# Reshaping a minibinder for a Listeria cupin protein

The target is the (S)-ureidoglycine aminohydrolase cupin domain-containing protein of Listeria booriae, possibly just one domain of it: MSVLKVVKKPIIAKAVQFTGDNSFSINALIALCGSVDVYEECFFFKDGELFVRTLEGEFRVTKGSYVIKGNFNEFWAIKEHIFNETYEIT

The starting design was a 93-residue minibinder: QIDKMSPKEIKELLTDNFIDLVSAAQKAIKELEENDDDDAKKAFKKRIQDLKNAAKSFKKFLKKVTDSDLKGFVKFLIKMANDMIEYLEELLQ

Backbone model:
Amino acid sequence: MSVLKVVKKPIIAKAVQFTGDNSFSINALIALCGSVDVYEECFFFKDGELFVRTLEGEFRVTKGSYVIKGNFNEFWAIKEHIFNETYEIT
Amino acid sequence: QIDKMSPKEIKELLTDNFIDLVSAAQKAIKELEENDDDDAKKAFKKRIQDLKNAAKSFKKFLKKVTDSDLKGFVKFLIKMANDMIEYLEELLQ
Repeated sequence: MSVLKVVKKPIIAKAVQFTGDNSFSINALIALCGSVDVYEECFFFKDGELFVRTLEGEFRVTKGSYVIKGNFNEFWAIKEHIFNETYEIT
Repeated sequence: QIDKMSPKEIKELLTDNFIDLVSAAQKAIKELEENDDDDAKKAFKKRIQDLKNAAKSFKKFLKKVTDSDLKGFVKFLIKMANDMIEYLEELLQ
């Protein structure tokens, strides 16, 4: 068994902040997705909370979190303080 | 420049520009919530105007689009922009 030393390749991604269940925030997500169809495939509400569907499961997107779109149309969410420490807005 | 781009490339360009406007508006909302002064209100109103200008530009561009998928996408952006403008204007009331 060996432990690999790795460096993540830097990529430019697109992001929007989820500010709650309001038309601005939802339209921002739909715009990030590029269509209503992709939005509905990747995101849903359950008990008033937004969730993102990933290959690894469904994860809650808390108010204030950033939703990131990768270069292969994959989506994930990062809490605001982690986003501020790990991403640079260009 | 746009005349040389595929419909897919144009959709990406329009999406990128629209996301920038959304991000600027989100920042202005946050600043207004933190400090409801004249400077924050002025910045907020500017973001609304930027969205209005973008919607106007999308409408002008829509008249030149022949690809049906791109036409639908530009109409979609116009609807989203108008919905966002309405929401933002309600926040000022």

The binder's helices 1 and 3 lay across a helical stretch of the target carrying F24, N27, A28, I30, A31 and L32. Beside it ran a target strand, K14 to Q17, offering polar side chains and backbone groups. Each round was compared with the baseline, the best design up to that point. All structures and outcomes here are a model's predictions, plausible but never checked by experiment.

## Round 1: I19W and L88F

Binder I19, on helix 1, rested against target A31 and L32, while L88, on helix 3, touched target F24. With both replaced by aromatics, predicted affinity fell sharply. The model could not place the binder reliably, perhaps because the rings crowded the interface.

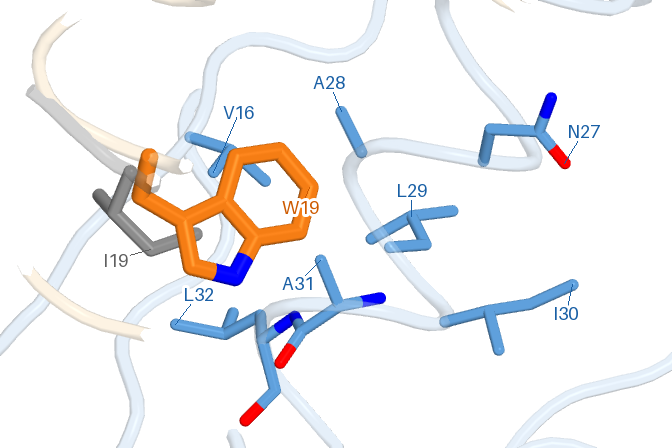
I19W overlaid on the baseline pose near target A31 and L32, with the old side chain gray, the new one orange and target residues blue. Each close-up shows one of several predicted models, with close polar atoms joined by dashes; the description keeps to bonds found in a majority of the models.

## Round 2: D16E and Y87G

Binder D16 formed a salt bridge with target K14, and Y87 lay against target N22 and F24. The replacements were computed to be unfavorable, leaving the pose uncertain. Glutamate keeps the charge, so suspicion falls on glycine, which removes the ring and tends to destabilize helices.

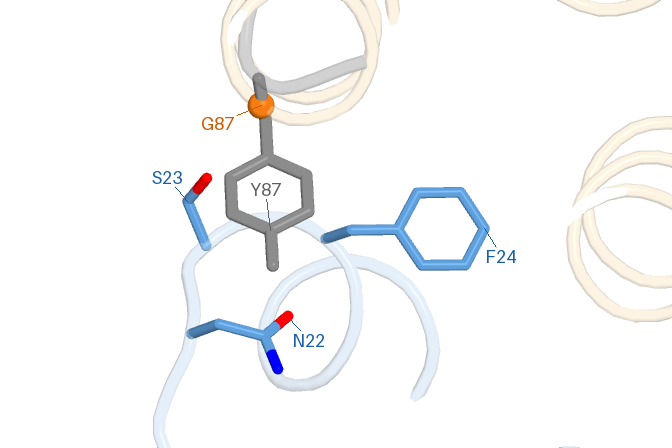
Y87G beside target N22, S23 and F24.

## Round 3: L32F

The binder's L32, on helix 1, had no lasting contact with the target. Predicted affinity was essentially unchanged. Phenylalanine found no steady partner either, and the starting design remained the baseline.

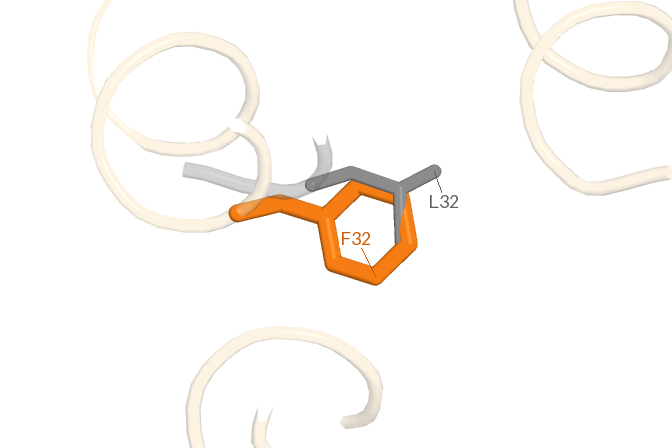
L32F, with no target residue near enough to draw.

## Round 4: V22I and S23N

On helix 1, binder V22 sat against target F24 and A28, and its neighbor S23 grazed target A15. The variant was predicted to bind much more tightly and became the baseline.

I22 kept the same partners, possibly filling the space better with its extra carbon. N23 hydrogen-bonded to the backbone of target A15, which the shorter serine had not done. Either change, or both, could account for the gain.

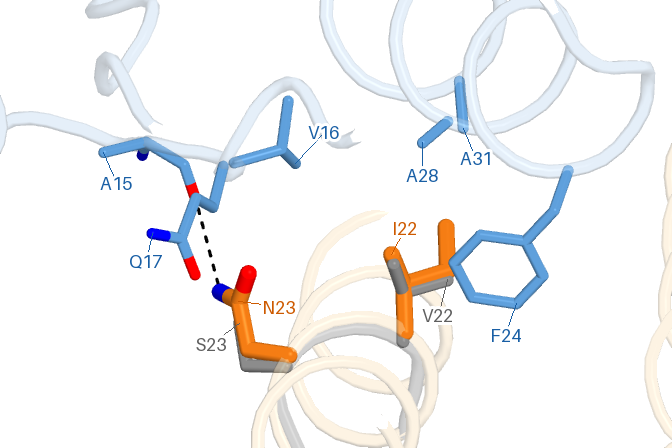
V22I and S23N with target A15, F24 and A28.

## Round 5: M84L

Binder M84, on helix 3, nestled among target F24, N27 and A28. The predicted effect of leucine was strongly negative, and no dependable pose emerged. Both residues are hydrophobic, so shape probably mattered: methionine's long, flexible chain can settle where a branched one cannot.

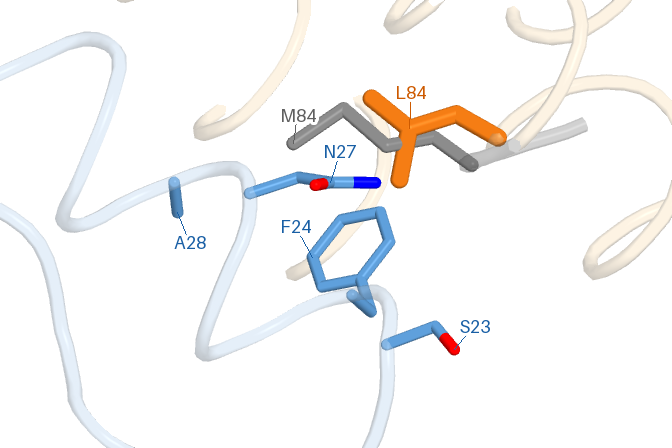
M84L among target F24, N27 and A28.

## Round 6: E12D and I22V

Binder E12 made a salt bridge with target K14, and I22 met target F24 and A28. Shortening both lowered predicted affinity.

D12 only brushed K14, while V22 kept isoleucine's partners. Binder I19 picked up target V16, and binder F76 lost target V36. The broken bridge or looser packing at position 22 might be responsible.

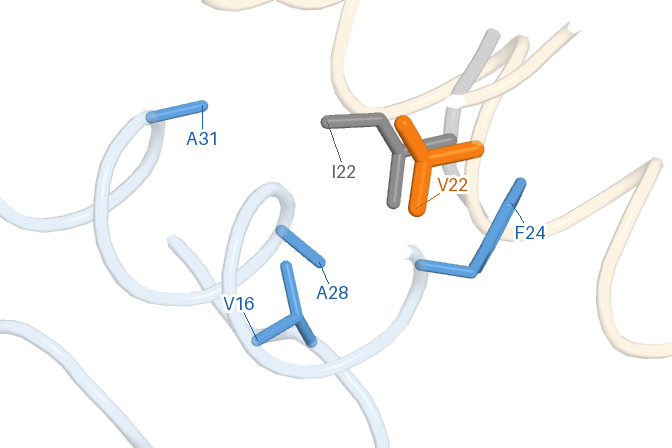
I22V near target V16, F24 and A28.

## Round 7: D16Y and Y87F

These replacements altered binder D16, paired with target K14, and Y87, next to target N22 and F24. The design was predicted to bind more weakly.

Y16 skimmed target T90, and F87 retained tyrosine's contacts. Binder I19 and I29 gained target V16 and F24 respectively, while F76 lost target V36. Losing the salt bridge is a plausible cause, though the missing hydroxyl at 87 may also count.

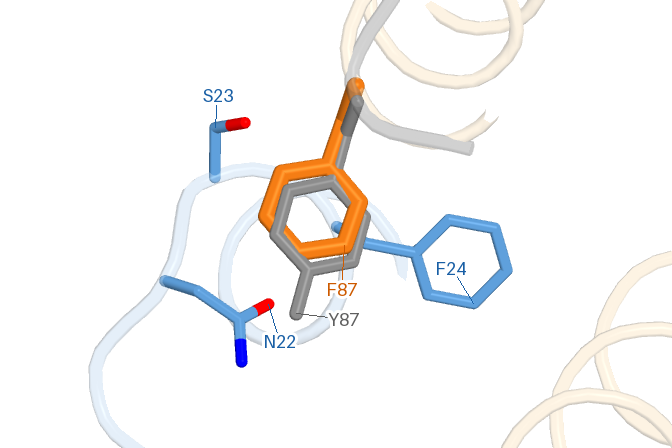
Y87F beside target N22 and F24.

## Round 8: I22T

Binder I22, in contact with target F24 and A28, became threonine. Predicted affinity dropped steeply, and the binder's placement became unclear. Threonine is branched too, but it is smaller and carries a hydroxyl, which likely suits this nonpolar patch poorly.

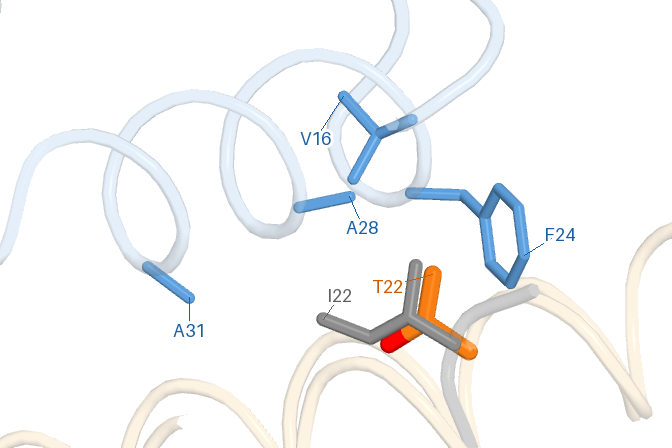
I22T facing target F24 and A28.

## Round 9: K30T and L88F

Binder K30, on helix 1, had a salt bridge to target E80, and L88 leaned on target F24. The pair was computed to be highly unfavorable, with no trustworthy pose. L88F had also featured in round 1, making the bulkier ring a suspect, although it was never tried alone.

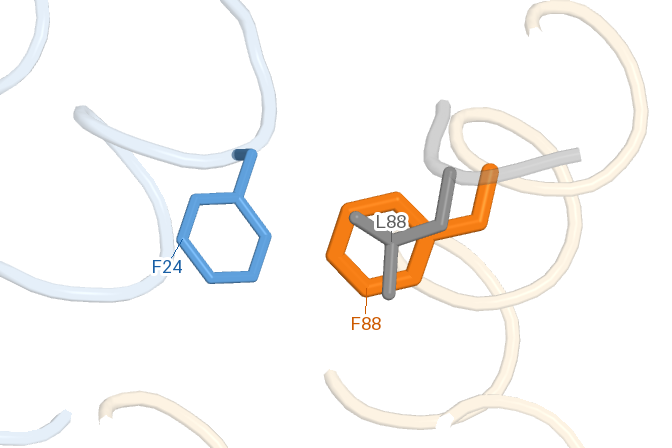
L88F next to target F24.

## Round 10: F73W and M80W

On helix 3, binder F73 lightly touched target G34, and M80 spanned target N27, I30 and A31. With tryptophan at both, the predicted effect was strongly negative.

The pose shifted. W73 reached target I30, A31, G34 and S35, and W80 met N27, A28 and A31. Binder K11 hydrogen-bonded to the target's G34 backbone, and F76 found target N27. However, binder F18, I19 and I22 lost target A31, L32 and A28 respectively. The large rings seem to have made their contacts at helix 1's expense.

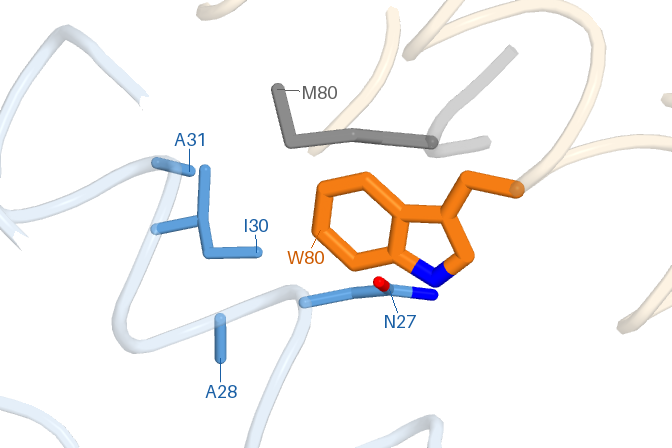
M80W against target N27, A28, I30 and A31.

## Round 11: K30R and F76E

Binder K30 paired with target E80, while F76, on helix 3, covered target I30 and V36. Predicted affinity rose, and both replacements entered the baseline.

R30 hydrogen-bonded to target Q17 in place of the salt bridge, and E76 had no steady target contact. The new bond may have helped, or glutamate may suit an exposed edge, but the contacts do not settle which.

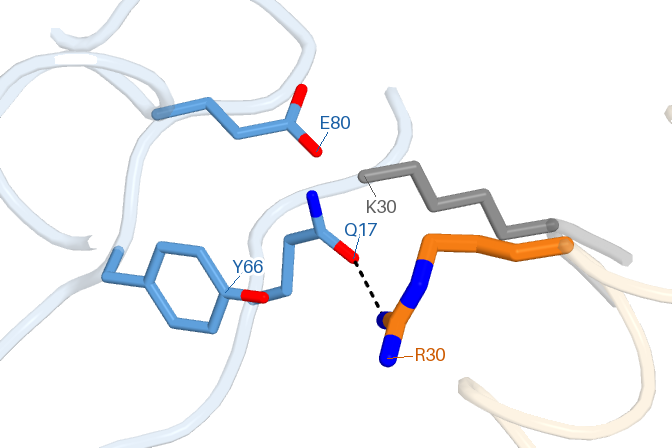
K30R with target Q17, Y66 and E80.

## Round 12: I19V

In this baseline, binder I19 lay against target K14 and L32. Trimming it to valine was computed to be very unfavorable. V19 merely grazed target A15 and V16, and binder E12 lost its bridge to K14. Valine was probably too short to fill the space between the target's strand and helix.

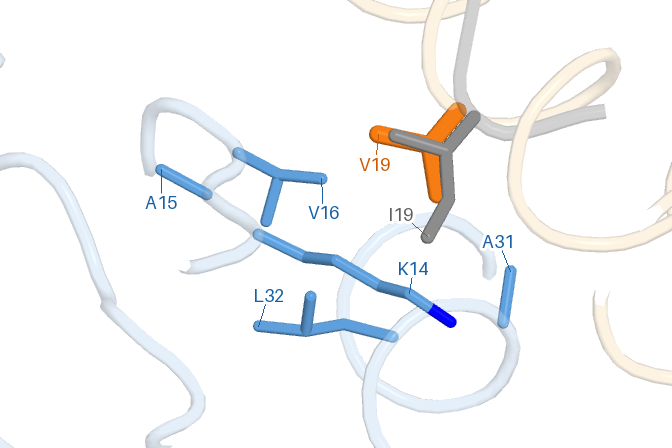
I19V near target K14, A15, V16 and L32.

## Round 13: E12K and L88D

Binder E12 was bridged to target K14, and L88 touched target F24. The variant was predicted to bind far more weakly and lacked a settled pose. Both edits look costly, since one sets lysine near lysine and the other puts a negative charge against a nonpolar ring.

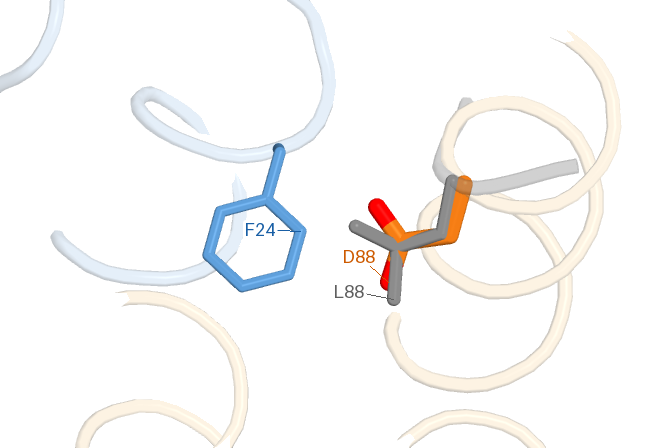
L88D overlaid on the baseline pose beside target F24.

## Round 14: A25Y and L88M

Binder A25 and L88 both bordered target F24, from helices 1 and 3. Predicted affinity fell a long way, and the model offered no reliable arrangement. Tyrosine may not fit where alanine sat, though the methionine could share the blame.

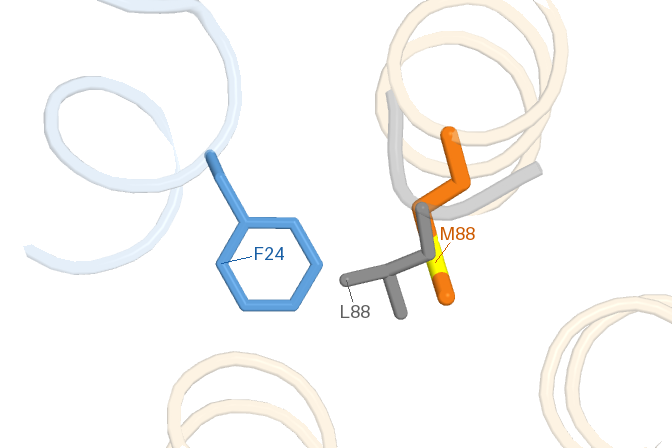
L88M alongside target F24.

## Round 15: R30N

Binder R30, hydrogen-bonded to target Q17, became asparagine. The predicted effect was positive, and this design took over as the baseline.

N30 kept a hydrogen bond to Q17, and binder I29 came against target F24. Meanwhile binder Q26 lost its side-chain contact and backbone hydrogen bond with Q17, and E12 lost its bridge to target K14. A compact amide may bond to Q17 with less loss of flexibility than arginine, but these mixed changes explain the gain only partly.

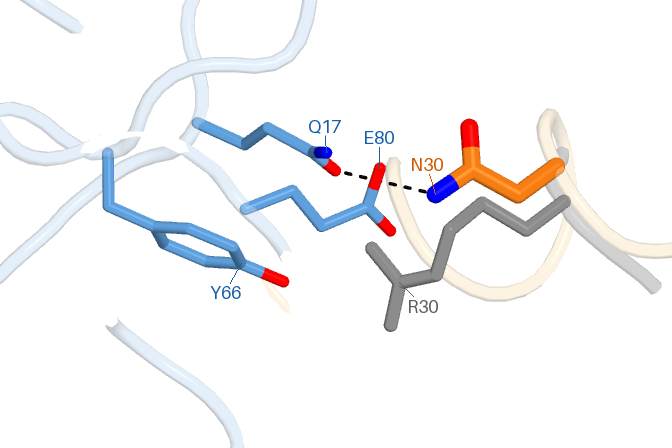
R30N with target Q17, Y66 and E80.

## Round 16: I22V and Q26M

Binder I22 contacted target F24 and A28, and Q26, a helical turn away, also touched F24. Together the replacements were computed to be strongly unfavorable.

V22 kept its partners, and M26 touched target Q17 as well as F24, so the contacts do not explain the drop. As in round 6, valine may have filled its space less well, but again it was not isolated.

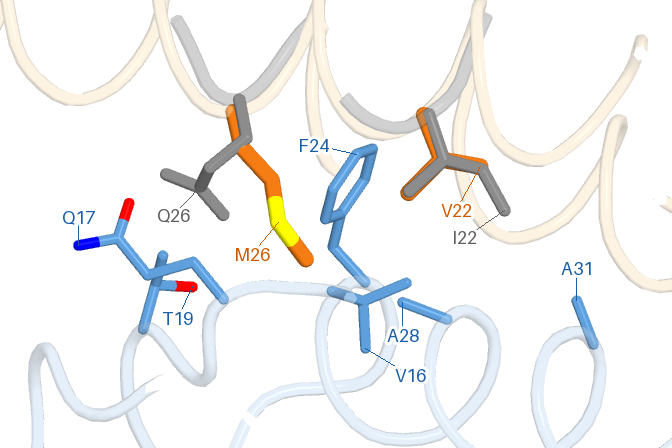
I22V and Q26M near target Q17, F24 and A28.

## Round 17: F18Q and I19S

Binder F18 rested on target A31, and I19 on target L32. With both made polar, predicted affinity plunged and the pose became doubtful. The likely cause was the loss of hydrophobic cover over this end of the target helix.

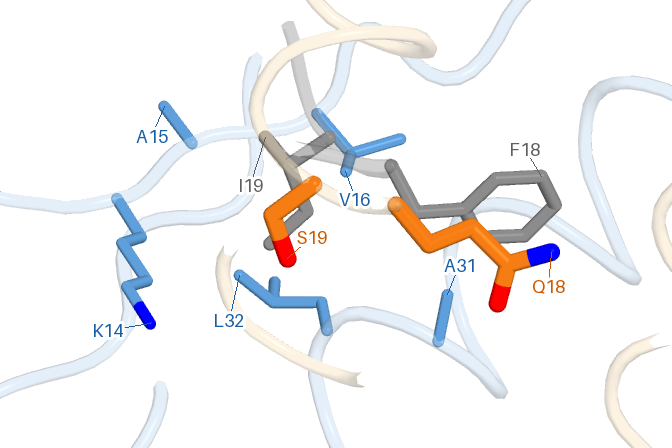
F18Q and I19S near target K14, A31 and L32.

## Round 18: Q26L and M84V

Binder Q26 touched target F24, while M84 reached target F24, N27 and A28. Much weaker binding was predicted, without a well-defined complex. Valine is short and branched, so the result fits the shape argument from round 5, although Q26L may have contributed.

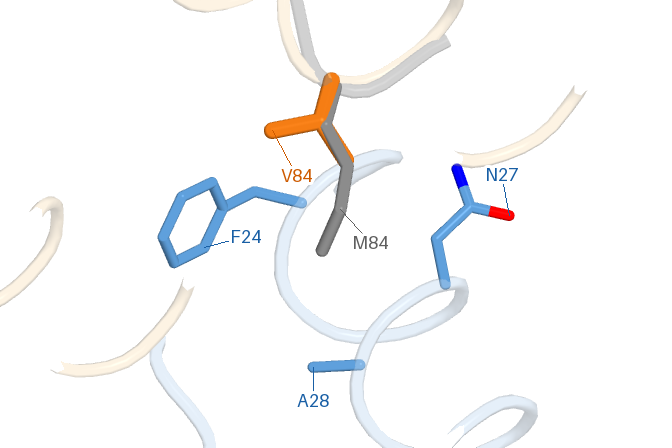
M84V facing target F24, N27 and A28.

## Round 19: A25G and M84R

Binder A25 adjoined target F24, and M84 lay among target F24, N27 and A28. The predicted effect was heavily negative, and the model could not settle on a pose. Arginine has length but brings charge into a largely nonpolar spot, while glycine removes a methyl group and may loosen helix 1.

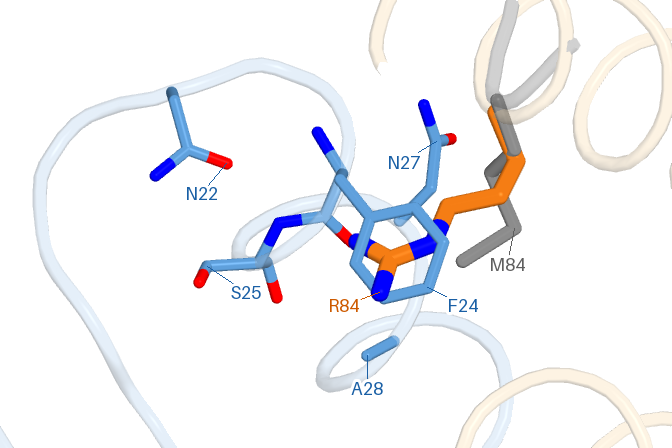
M84R overlaid on the baseline pose near target F24, N27 and A28.

## The best design

The round 15 design was the best overall, with a confidently modelled interface and much higher predicted affinity than the start. It carried V22I, S23N, K30N (by way of arginine) and F76E.

Its sequence: QIDKMSPKEIKELLTDNFIDLINAAQKAINELEENDDDDAKKAFKKRIQDLKNAAKSFKKFLKKVTDSDLKGFVKELIKMANDMIEYLEELLQ

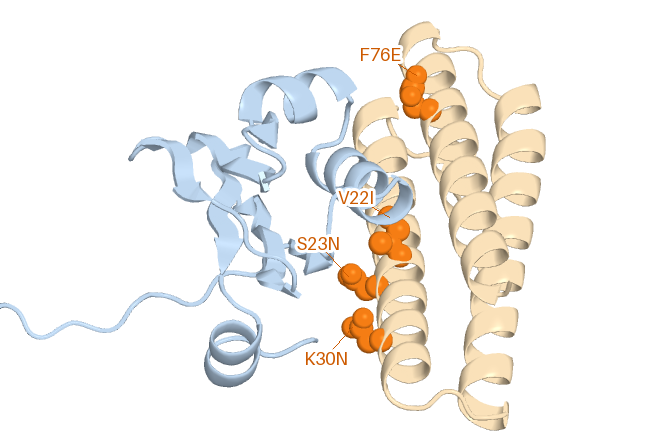
The final complex, with the target pale blue, the binder pale orange and side chains that differ from the start as orange spheres.

## What this target wants

The predictions favor a close-fitting, largely hydrophobic surround for target F24, supplied by binder I22, A25, Q26, I29, M84, Y87 and L88. Binder F18, I19 and M80 extend the cover along the target helix. Single replacements give the firmest evidence, favoring isoleucine over valine at 19, isoleucine over threonine at 22, and methionine over leucine at 84. Paired edits suggest keeping alanine at 25, methionine at 80, a ring at 87 and leucine at 88.

Around this core, the predictions favor short polar side chains on the binder: N23 for the backbone of target A15, N30 for target Q17, D16 for target K14, and D83, which hydrogen-bonded to target N27 in the final model. The best design managed without the salt bridges from binder positions 12 and 30, and without phenylalanine at 76.

The changes to avoid, on these predictions, are larger aromatics in the core, polar or charged residues in place of its hydrophobic ones, shortened isoleucines, and glycine in the contacting helices.